# Substitutions at the interface of an antibody Fv with a DUF2180 family protein

A helical glutamate, paired with both a lysine and an arginine of the starting antibody, distinguished the site on the target, a DUF2180 family protein. Further acidic side chains and a hydrophobic patch lay nearby. All structures and outcomes described here were computed predictions, and experiments might show otherwise.

Target sequence: MKMKCYICKEQGKDTDAVAICIVCGMGVCMEHLVREEVPLWKGDYPFPARKMKKTVPRILCVICHEAYQEE

Starting Fv: VH: QVQLQQSGPRLVRPSQTLSLTCAISGDSGGVIIIKLSWIRQSPSRGLEWLGRTTIGFGRRNDYAVSVKSRITVNPDTSRNQFTLQLNSVTPEDTALYYCAREDIGAKNGIPTRRFYWGQGTLVTVSS VL: QSALTQPASVSGSPGQSITISCTGTSSDIGRRNYVNWYQQHPDKAPKVLLYEVSKHSSGVSSRFSGSKSGNTASLTISGLQAEDQADYHCSSLARSRTWVFGGGTKLTVL

Structure prediction before any mutation:
Amino acid sequence: MKMKCYICKEQGKDTDAVAICIVCGMGVCMEHLVREEVPLWKGDYPFPARKMKKTVPRILCVICHEAYQEE
Amino acid sequence: QVQLQQSGPRLVRPSQTLSLTCAISGDSGGVIIIKLSWIRQSPSRGLEWLGRTTIGFGRRNDYAVSVKSRITVNPDTSRNQFTLQLNSVTPEDTALYYCAREDIGAKNGIPTRRFYWGQGTLVTVSS
Amino acid sequence: QSALTQPASVSGSPGQSITISCTGTSSDIGRRNYVNWYQQHPDKAPKVLLYEVSKHSSGVSSRFSGSKSGNTASLTISGLQAEDQADYHCSSLARSRTWVFGGGTKLTVL
């Protein structure tokens, strides 16, 4: 069983997911995901975290991305 | 291409309810989230955001504190329109009212946004 | 008493660059990168020029640019043209998913 894009499913379409949204955990296709490059942070409690040079990709569905940005 | 056409009365008496309609026409392919807003403009206060209904796998309303107790924004998808209702109006509610739509989607992992505004409706609140 | 402060007027000559400021607080402009700029010609609805501080709305000239530092956002118009004569507004996301506008700036092209 292939994981399906949940947004396409709500639109009555059957599309394979290519990623999982890190916020809601749902499968999303290429047309409904948002990809960001985010910095890695390193720190030991109780010291403040510091920003590393390396970045990693973050995948959100467009719905979670929009909701998260306005909070 | 989306177009917004406003309608509603131009004169409303104090204490009554102001009701405006924004009709939506045209094509907006690729849209996942739709934000439908009302904004008003007056010489004394300039542009003022009143509220919004957001449609995208559910629905949410957000309203400006100054009008939160009196405002309702409702979508009507069956008629392809949305409405503003503002209760208990006073002369301070006299303004040019705009409806606006923001369409949000994604392409190649990048969010896309498109903006549409109605033509404006001048509403006078007076005896 | 607008939530965001803009100069009442700005002027410039054709070909020059001008900058319009929009100052708020740590609760709006200083909180997130959600600032919009609007152009409004007489008797017309506002048109979104920039969103998310610096991103261009569809069809907007690269002569318009945006930036933000601390609690102040800026709109810069380079290569000023007669058609740029209009009112310019800013807006910002504020707390609790609400939006606030500046008081507007009248740009006169000399």

Antibody residues carry the prefix H: (heavy chain) or L: (light chain) and are numbered sequentially along each chain; target residues have no prefix. The glutamate was Glu66, which formed an acidic stretch with Glu70 and Glu71. The hydrophobic patch included Ile7, Val62 and Ile63. Each round modified the best design so far, called the template.

## CDR-H3 at Val34 and Val62

In round 1, grafting H:Ala106Phe onto the starting Fv greatly loosened its predicted grip on the target. The alanine had rested against Val62. The variant could not be placed reliably, so its contacts were unknown, although a site suited to a methyl group may have lacked room for a ring.

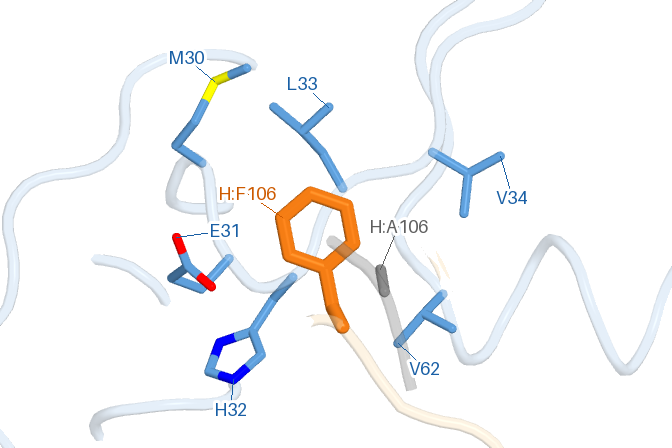
H:Ala106Phe near target Met30 to Val34 and Val62, with the variant laid onto the template's pose (old side chain gray, new side chain orange, target residues blue). These views use one predicted model apiece and draw its polar contacts as dashes; only those that persist from model to model count as bonds in the text.

Applied in round 2, H:Pro111Lys was predicted to benefit binding. Proline had contacted only Val34. Lysine kept that contact, reached Val62 and His65, hydrogen-bonded to His65 and formed a salt bridge with Glu66. Its hydrocarbon stem apparently suited the valines while delivering a positive charge to the acidic helix. This variant became the template.

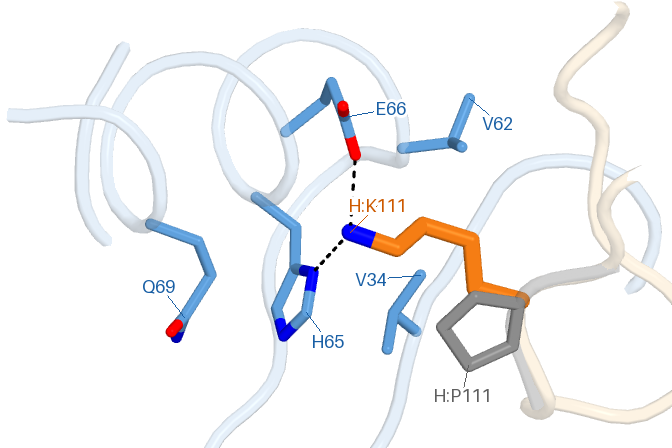
H:Pro111Lys with target Val34, Val62, His65, Glu66 and Gln69.

Round 3 modified the binder through H:Ile110Val and H:Lys111Pro, and its computed affinity fell. Either side chain at H:110 only grazed Leu33, whereas the restored proline gave up every lysine contact except Val34. That loss was the likelier cause, given round 2, and the template was retained.

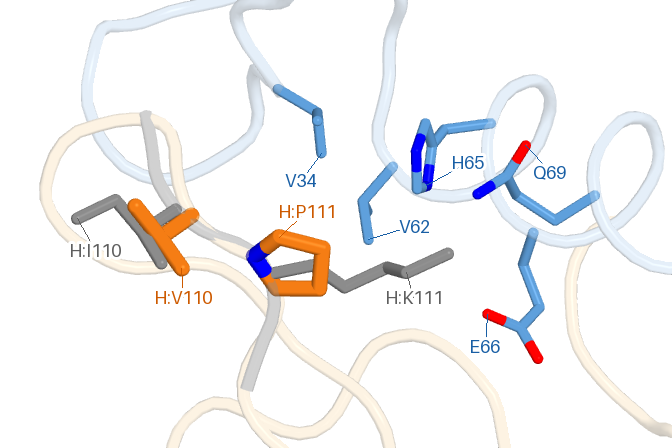
H:Lys111Pro and H:Ile110Val with target Val34, Val62, His65, Glu66 and Gln69.

## The hydrophobic patch and the target's C-terminus

For H:Ile32Thr with L:Arg32His in round 4, the affinity prediction was an improvement over the template. The smaller threonine stayed against Ile7, Val62 and Ile63 but left target His32. At L:32, both the template's arginine and the new histidine only brushed the target's C-terminal residues. Nearby, L:Tyr34 gained contact with Glu66 and Glu70, including a hydrogen bond to Glu66, while L:Arg97 lost its salt bridge to Glu71. This round alone could not apportion credit, and both substitutions were carried forward.

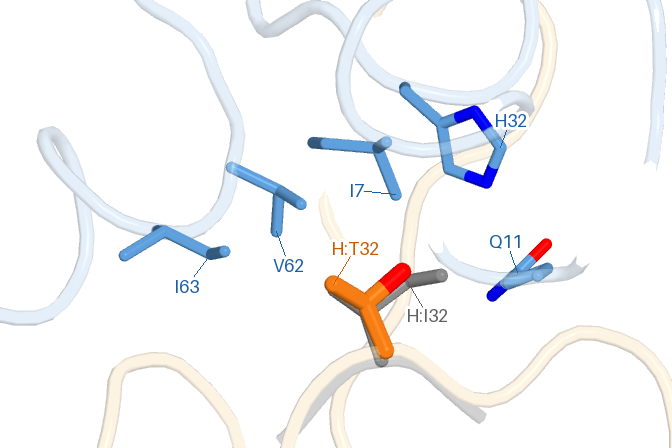
H:Ile32Thr with target Ile7, Gln11, His32, Val62 and Ile63.

Introducing H:Gly56Leu in round 5 left the modelled grip essentially unchanged. Leucine settled against Ile63, which glycine had scarcely reached, and H:Phe57 gained contact with Ile7. The extra hydrophobic contact brought no evident advantage, and the substitution was not kept.

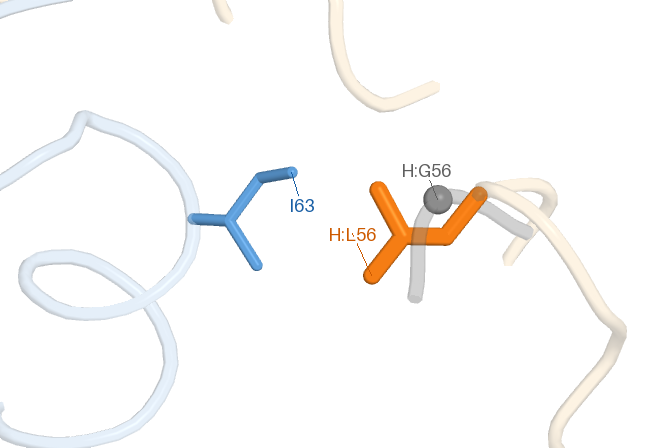
H:Gly56Leu with target Ile63.

Applied together in round 6, H:Lys111Ile and L:His32Arg were predicted to be detrimental to binding. Isoleucine retained Val34 and His65 as neighbours but lost Val62, the His65 hydrogen bond and the Glu66 salt bridge. The arginine bonded to the Gln69 backbone, L:Arg97 regained Glu71, and L:Tyr34 lost its contacts with Glu66 and Glu70. Removal of the lysine's charged tip was a plausible cause, though not isolated here. Neither substitution was kept.

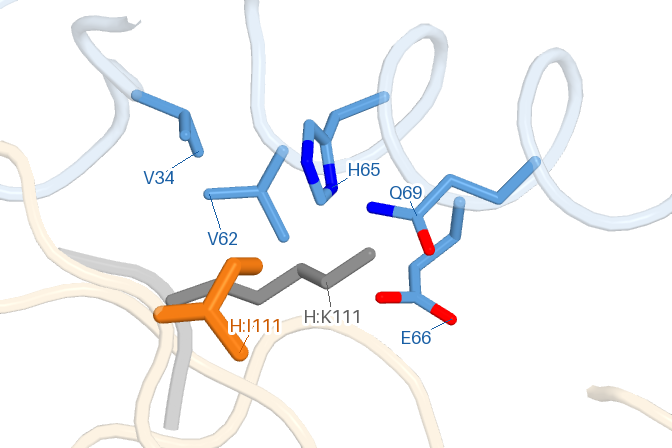
H:Lys111Ile with target Val34, Val62, His65, Glu66 and Gln69.

Round 7 altered the template through H:Ala106Ile and L:His32Tyr, and predicted affinity dropped. Isoleucine added Glu31 to the alanine's contacts with target His32 and Val62. Tyrosine lay against Glu70 and Glu71 and bonded to the latter's backbone. However, the main-chain hydrogen bond between H:Gly109 and Arg35 disappeared, as did the packing of L:Tyr34 against Glu66. Bulk at H:106 may have displaced the loop, but either substitution could have contributed, and both were discarded.

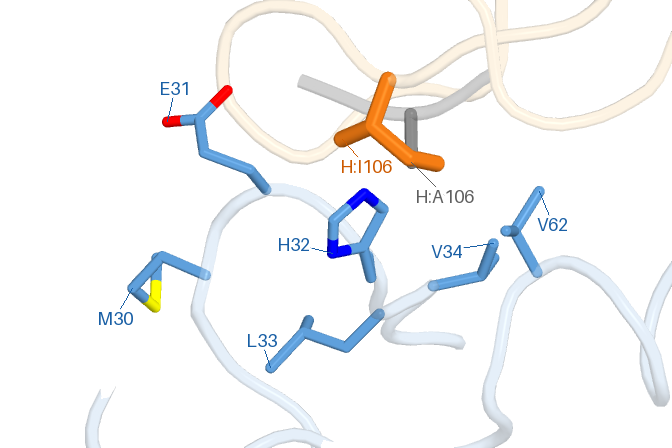
H:Ala106Ile with target Met30 to Val34 and Val62.

For L:His32Arg alone in round 8, computed affinity showed no real departure from the template, which was retained. Arginine replaced glancing contacts with a hydrogen bond to the Glu71 backbone, while L:Tyr34 ceased to lean on Glu66. This neutral result pointed to H:Ile32Thr as the main source of the gain in round 4, and to H:Lys111Ile as that of the loss in round 6.

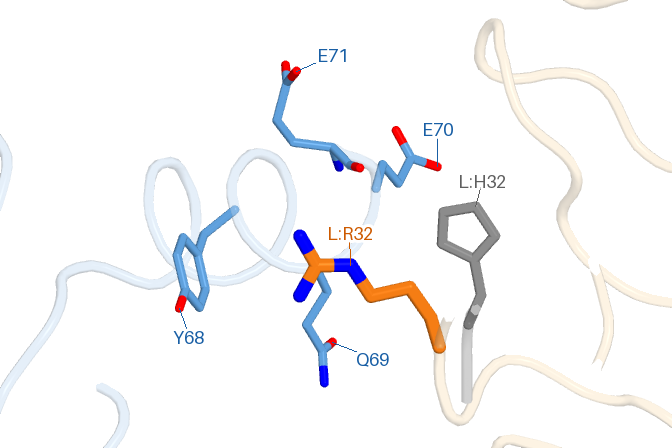
L:His32Arg with target Tyr68, Gln69, Glu70 and Glu71.

Grafting H:Thr32Arg onto the template in round 9 loosened its predicted grip. Arginine abandoned Ile7, Val62 and Ile63 for a salt bridge with Glu31 and a backbone hydrogen bond to Gln11. H:Val31 found new contacts at Cys8, Gln11 and Lys13, but H:Ala106 and H:Lys111 lost Val62, and H:Ile33 lost Glu66. The new interactions apparently could not repay withdrawal from the hydrophobic patch, and threonine stayed.

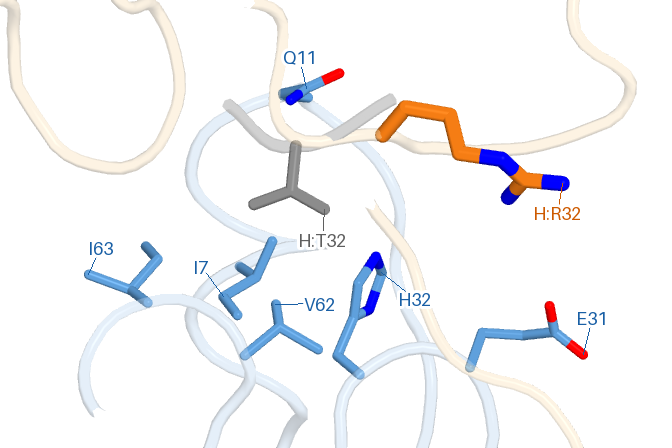
H:Thr32Arg with target Ile7, Gln11, Glu31, His32, Val62 and Ile63.

## The light chain around Gln69

Applied in round 10, H:Lys107Gly and L:Tyr34Leu were predicted to be beneficial for binding. Glycine, like lysine, only skimmed Met30 and Glu31, but adjacent H:Asn108 gained a main-chain hydrogen bond with Met30, perhaps through added backbone freedom. Leucine kept the tyrosine's contacts with Gln69 and Glu70 while giving up Glu66, and both H:Arg113 and L:Glu52 now hydrogen-bonded to Gln69. The pair entered the template with their separate contributions unresolved.

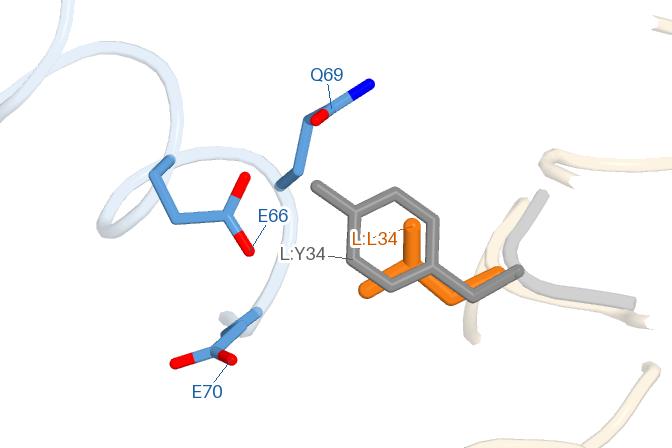
L:Tyr34Leu with target Glu66, Gln69 and Glu70.

Round 11 changed the binder through L:Glu52Met, and its modelled affinity fell sharply. Methionine scarcely reached Gln69 and did not replace the glutamate's hydrogen bond. H:Glu102 also came close to Glu66, juxtaposing negative charges. These changes probably outweighed a new contact between H:Ile33 and Val62, and the glutamate was retained.

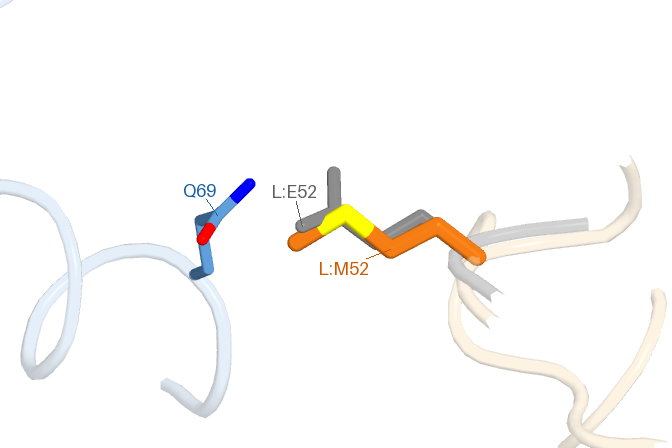
L:Glu52Met with target Gln69.

## CDR-H3 between the Met30 loop and the Glu66 helix

For H:Ala106Phe, tested on the current template in round 12, the affinity prediction was a steep decline. Phenylalanine contacted Val62 but lost target His32. H:Thr32 separated from Ile7 and Val62, and H:Asn108 lost its bond with Met30, although its backbone and that of H:Gly109 now bonded to Glu31. The ring seemed to fit only by disturbing the surrounding interface, consistent with the earlier enlargements here. Alanine remained.

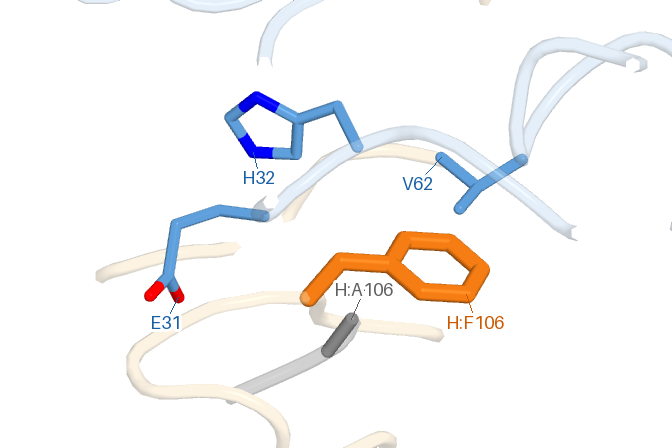
H:Ala106Phe with target Glu31, His32 and Val62, the template being laid onto the variant's pose.

Adding H:Ile104Pro and H:Gly105Arg in round 13 greatly weakened the predicted grip. Proline met Glu66 as isoleucine had, and arginine merely brushed Val34 in addition to Val62, so the contacts did not explain the result. Introducing a proline and removing a glycine may both have restricted the loop's conformation. Neither substitution was adopted.

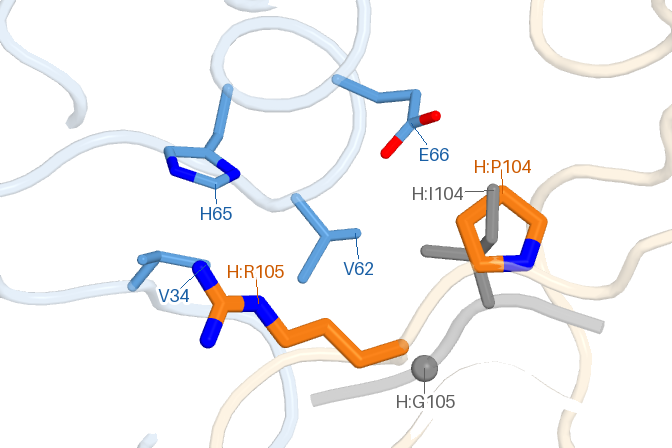
H:Ile104Pro and H:Gly105Arg with target Val34, Val62, His65 and Glu66.

Applied in round 14, H:Asn108Gln and L:Leu93Ile were predicted to be about neutral for binding. Glutamine preserved the main-chain bond with Met30, added packing against that residue and hydrogen-bonded to Glu71's distant counterpart in the loop, Glu31. Isoleucine met Glu70 as leucine had. These conservative substitutions were tolerated together but were not carried forward.

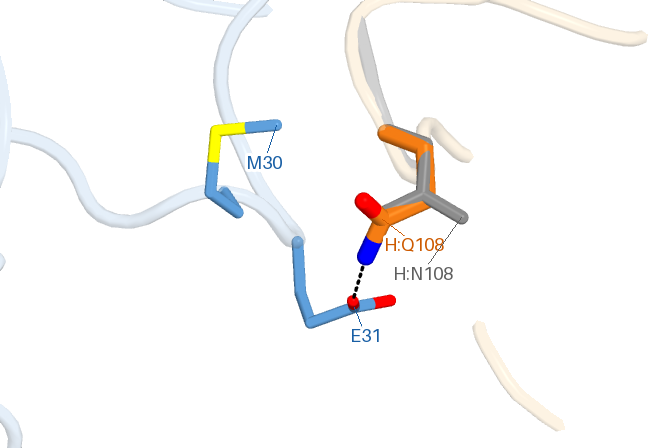
H:Asn108Gln with target Met30 and Glu31.

## Polar contacts from His65 to Glu71

Round 15 modified the template through L:Glu52Gln, and expected affinity fell. Although similar to glutamate in size, the neutral amide made only marginal contact with Gln69. H:Arg113 and L:Leu34 also lost Gln69, and H:Glu102 again approached Glu66. Together with the methionine result, this suggested that the carboxylate helped organize the surrounding polar contacts. L:Glu52 was kept.

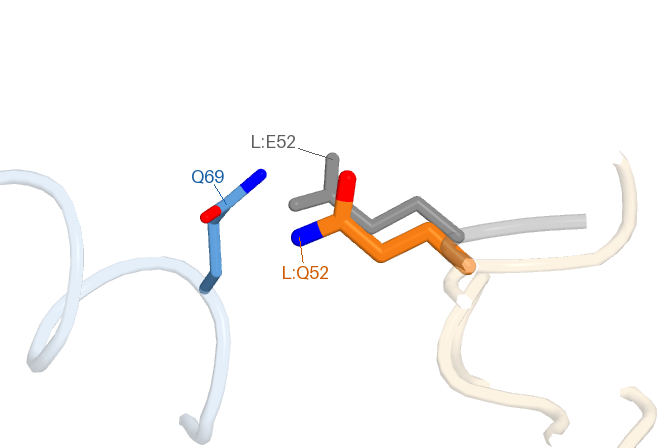
L:Glu52Gln with target Gln69.

For H:Lys111Pro with L:Ser54Asn in round 16, computed affinity declined far below that of the template, which was retained. No dependable model of the complex emerged. In the template, the serine had no consistent target contact, whereas the lysine engaged Val34, Val62, His65, Glu66 and, by now, Gln69. Its removal was the more probable cause, although an effect of the asparagine was not excluded.

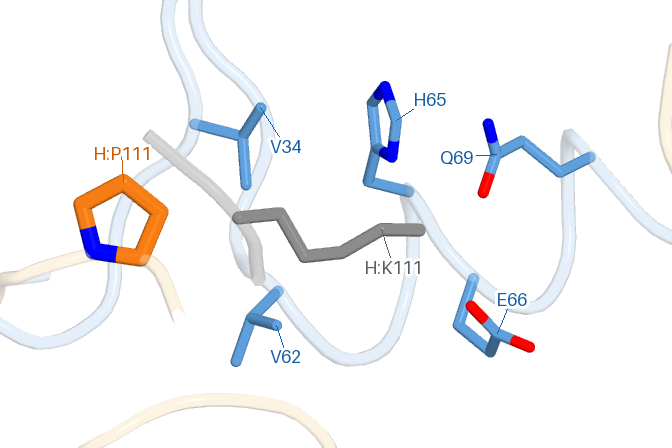
H:Lys111Pro with target Val34, Val62, His65, Glu66 and Gln69, the variant being laid onto the template's pose.

Grafting L:Leu34Tyr onto the template in round 17 loosened its modelled grip. Tyrosine kept the leucine's contacts and hydrogen-bonded to Glu66 and Gln69, but H:Arg113 and L:Glu52 lost their own bonds to Gln69. The smaller leucine probably left room for those partners, and it was retained. This reversal supported a contribution from leucine in round 10 without establishing one for H:Gly107.

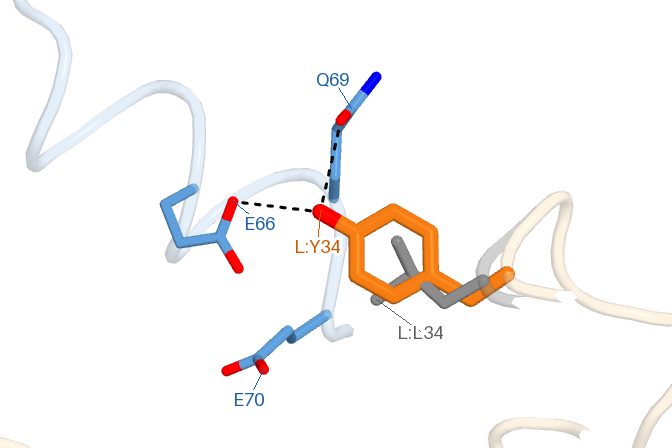
L:Leu34Tyr with target Glu66, Gln69 and Glu70.

Applied in round 18, L:Arg31Tyr was predicted to have little effect on binding. Tyrosine lost the arginine's hydrogen bond to the Glu71 backbone, and H:Ile104 lost contact with Glu66. In possible compensation, L:His32 settled against Glu70 and bonded to its backbone. The template was left unchanged.

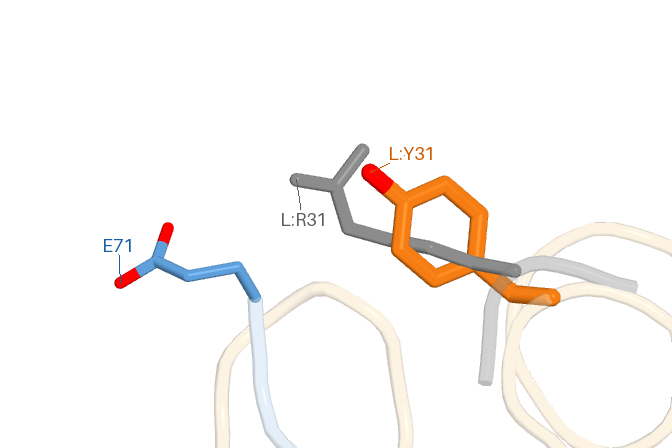
L:Arg31Tyr with target Glu71.

## The interface as a whole

The best design was the template established in round 10. It carried H:Ile32Thr, H:Lys107Gly, H:Pro111Lys, L:Arg32His and L:Tyr34Leu. Its interface was modelled with confidence, and its predicted binding was far better than that of the starting Fv.

Final Fv: VH: QVQLQQSGPRLVRPSQTLSLTCAISGDSGGVTIIKLSWIRQSPSRGLEWLGRTTIGFGRRNDYAVSVKSRITVNPDTSRNQFTLQLNSVTPEDTALYYCAREDIGAGNGIKTRRFYWGQGTLVTVSS VL: QSALTQPASVSGSPGQSITISCTGTSSDIGRHNLVNWYQQHPDKAPKVLLYEVSKHSSGVSSRFSGSKSGNTASLTISGLQAEDQADYHCSSLARSRTWVFGGGTKLTVL

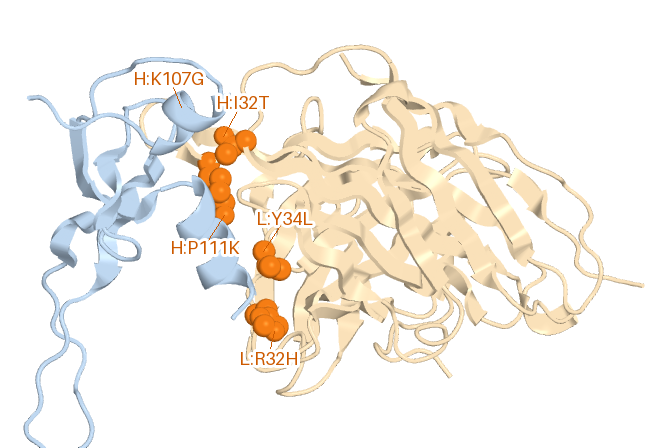
The final complex, with the target pale blue, the binder pale orange and side chains differing from the start shown as orange spheres.

Overall, the predictions favored a binder that covered the hydrophobic patch while meeting the acidic helix with positive charge. H:Thr32, H:Ile33 and H:Phe57 covered the patch, with compact threonine preferred at H:32. H:Lys35, H:Arg52, H:Arg113 and L:Arg97 paired with Glu66 or Glu70, although they were never varied. At H:111, lysine offered both nonpolar reach and a salt bridge. Around Gln69, the preferred combination was a carboxylate at L:52 and a modest aliphatic side chain at L:34. CDR-H3 fared best with a small alanine at H:106 and its main-chain bonds to Met30 and Arg35 intact.

The predictions disfavored bulk at H:106, arginine at H:32, proline or isoleucine at H:111, neutral replacements for L:Glu52, and H:Pro104 combined with H:Arg105. Extra contacts at H:56, H:108 or the target's C-terminus offered little, and new interactions were generally unfavorable when they displaced the established partners of Val62 or Gln69.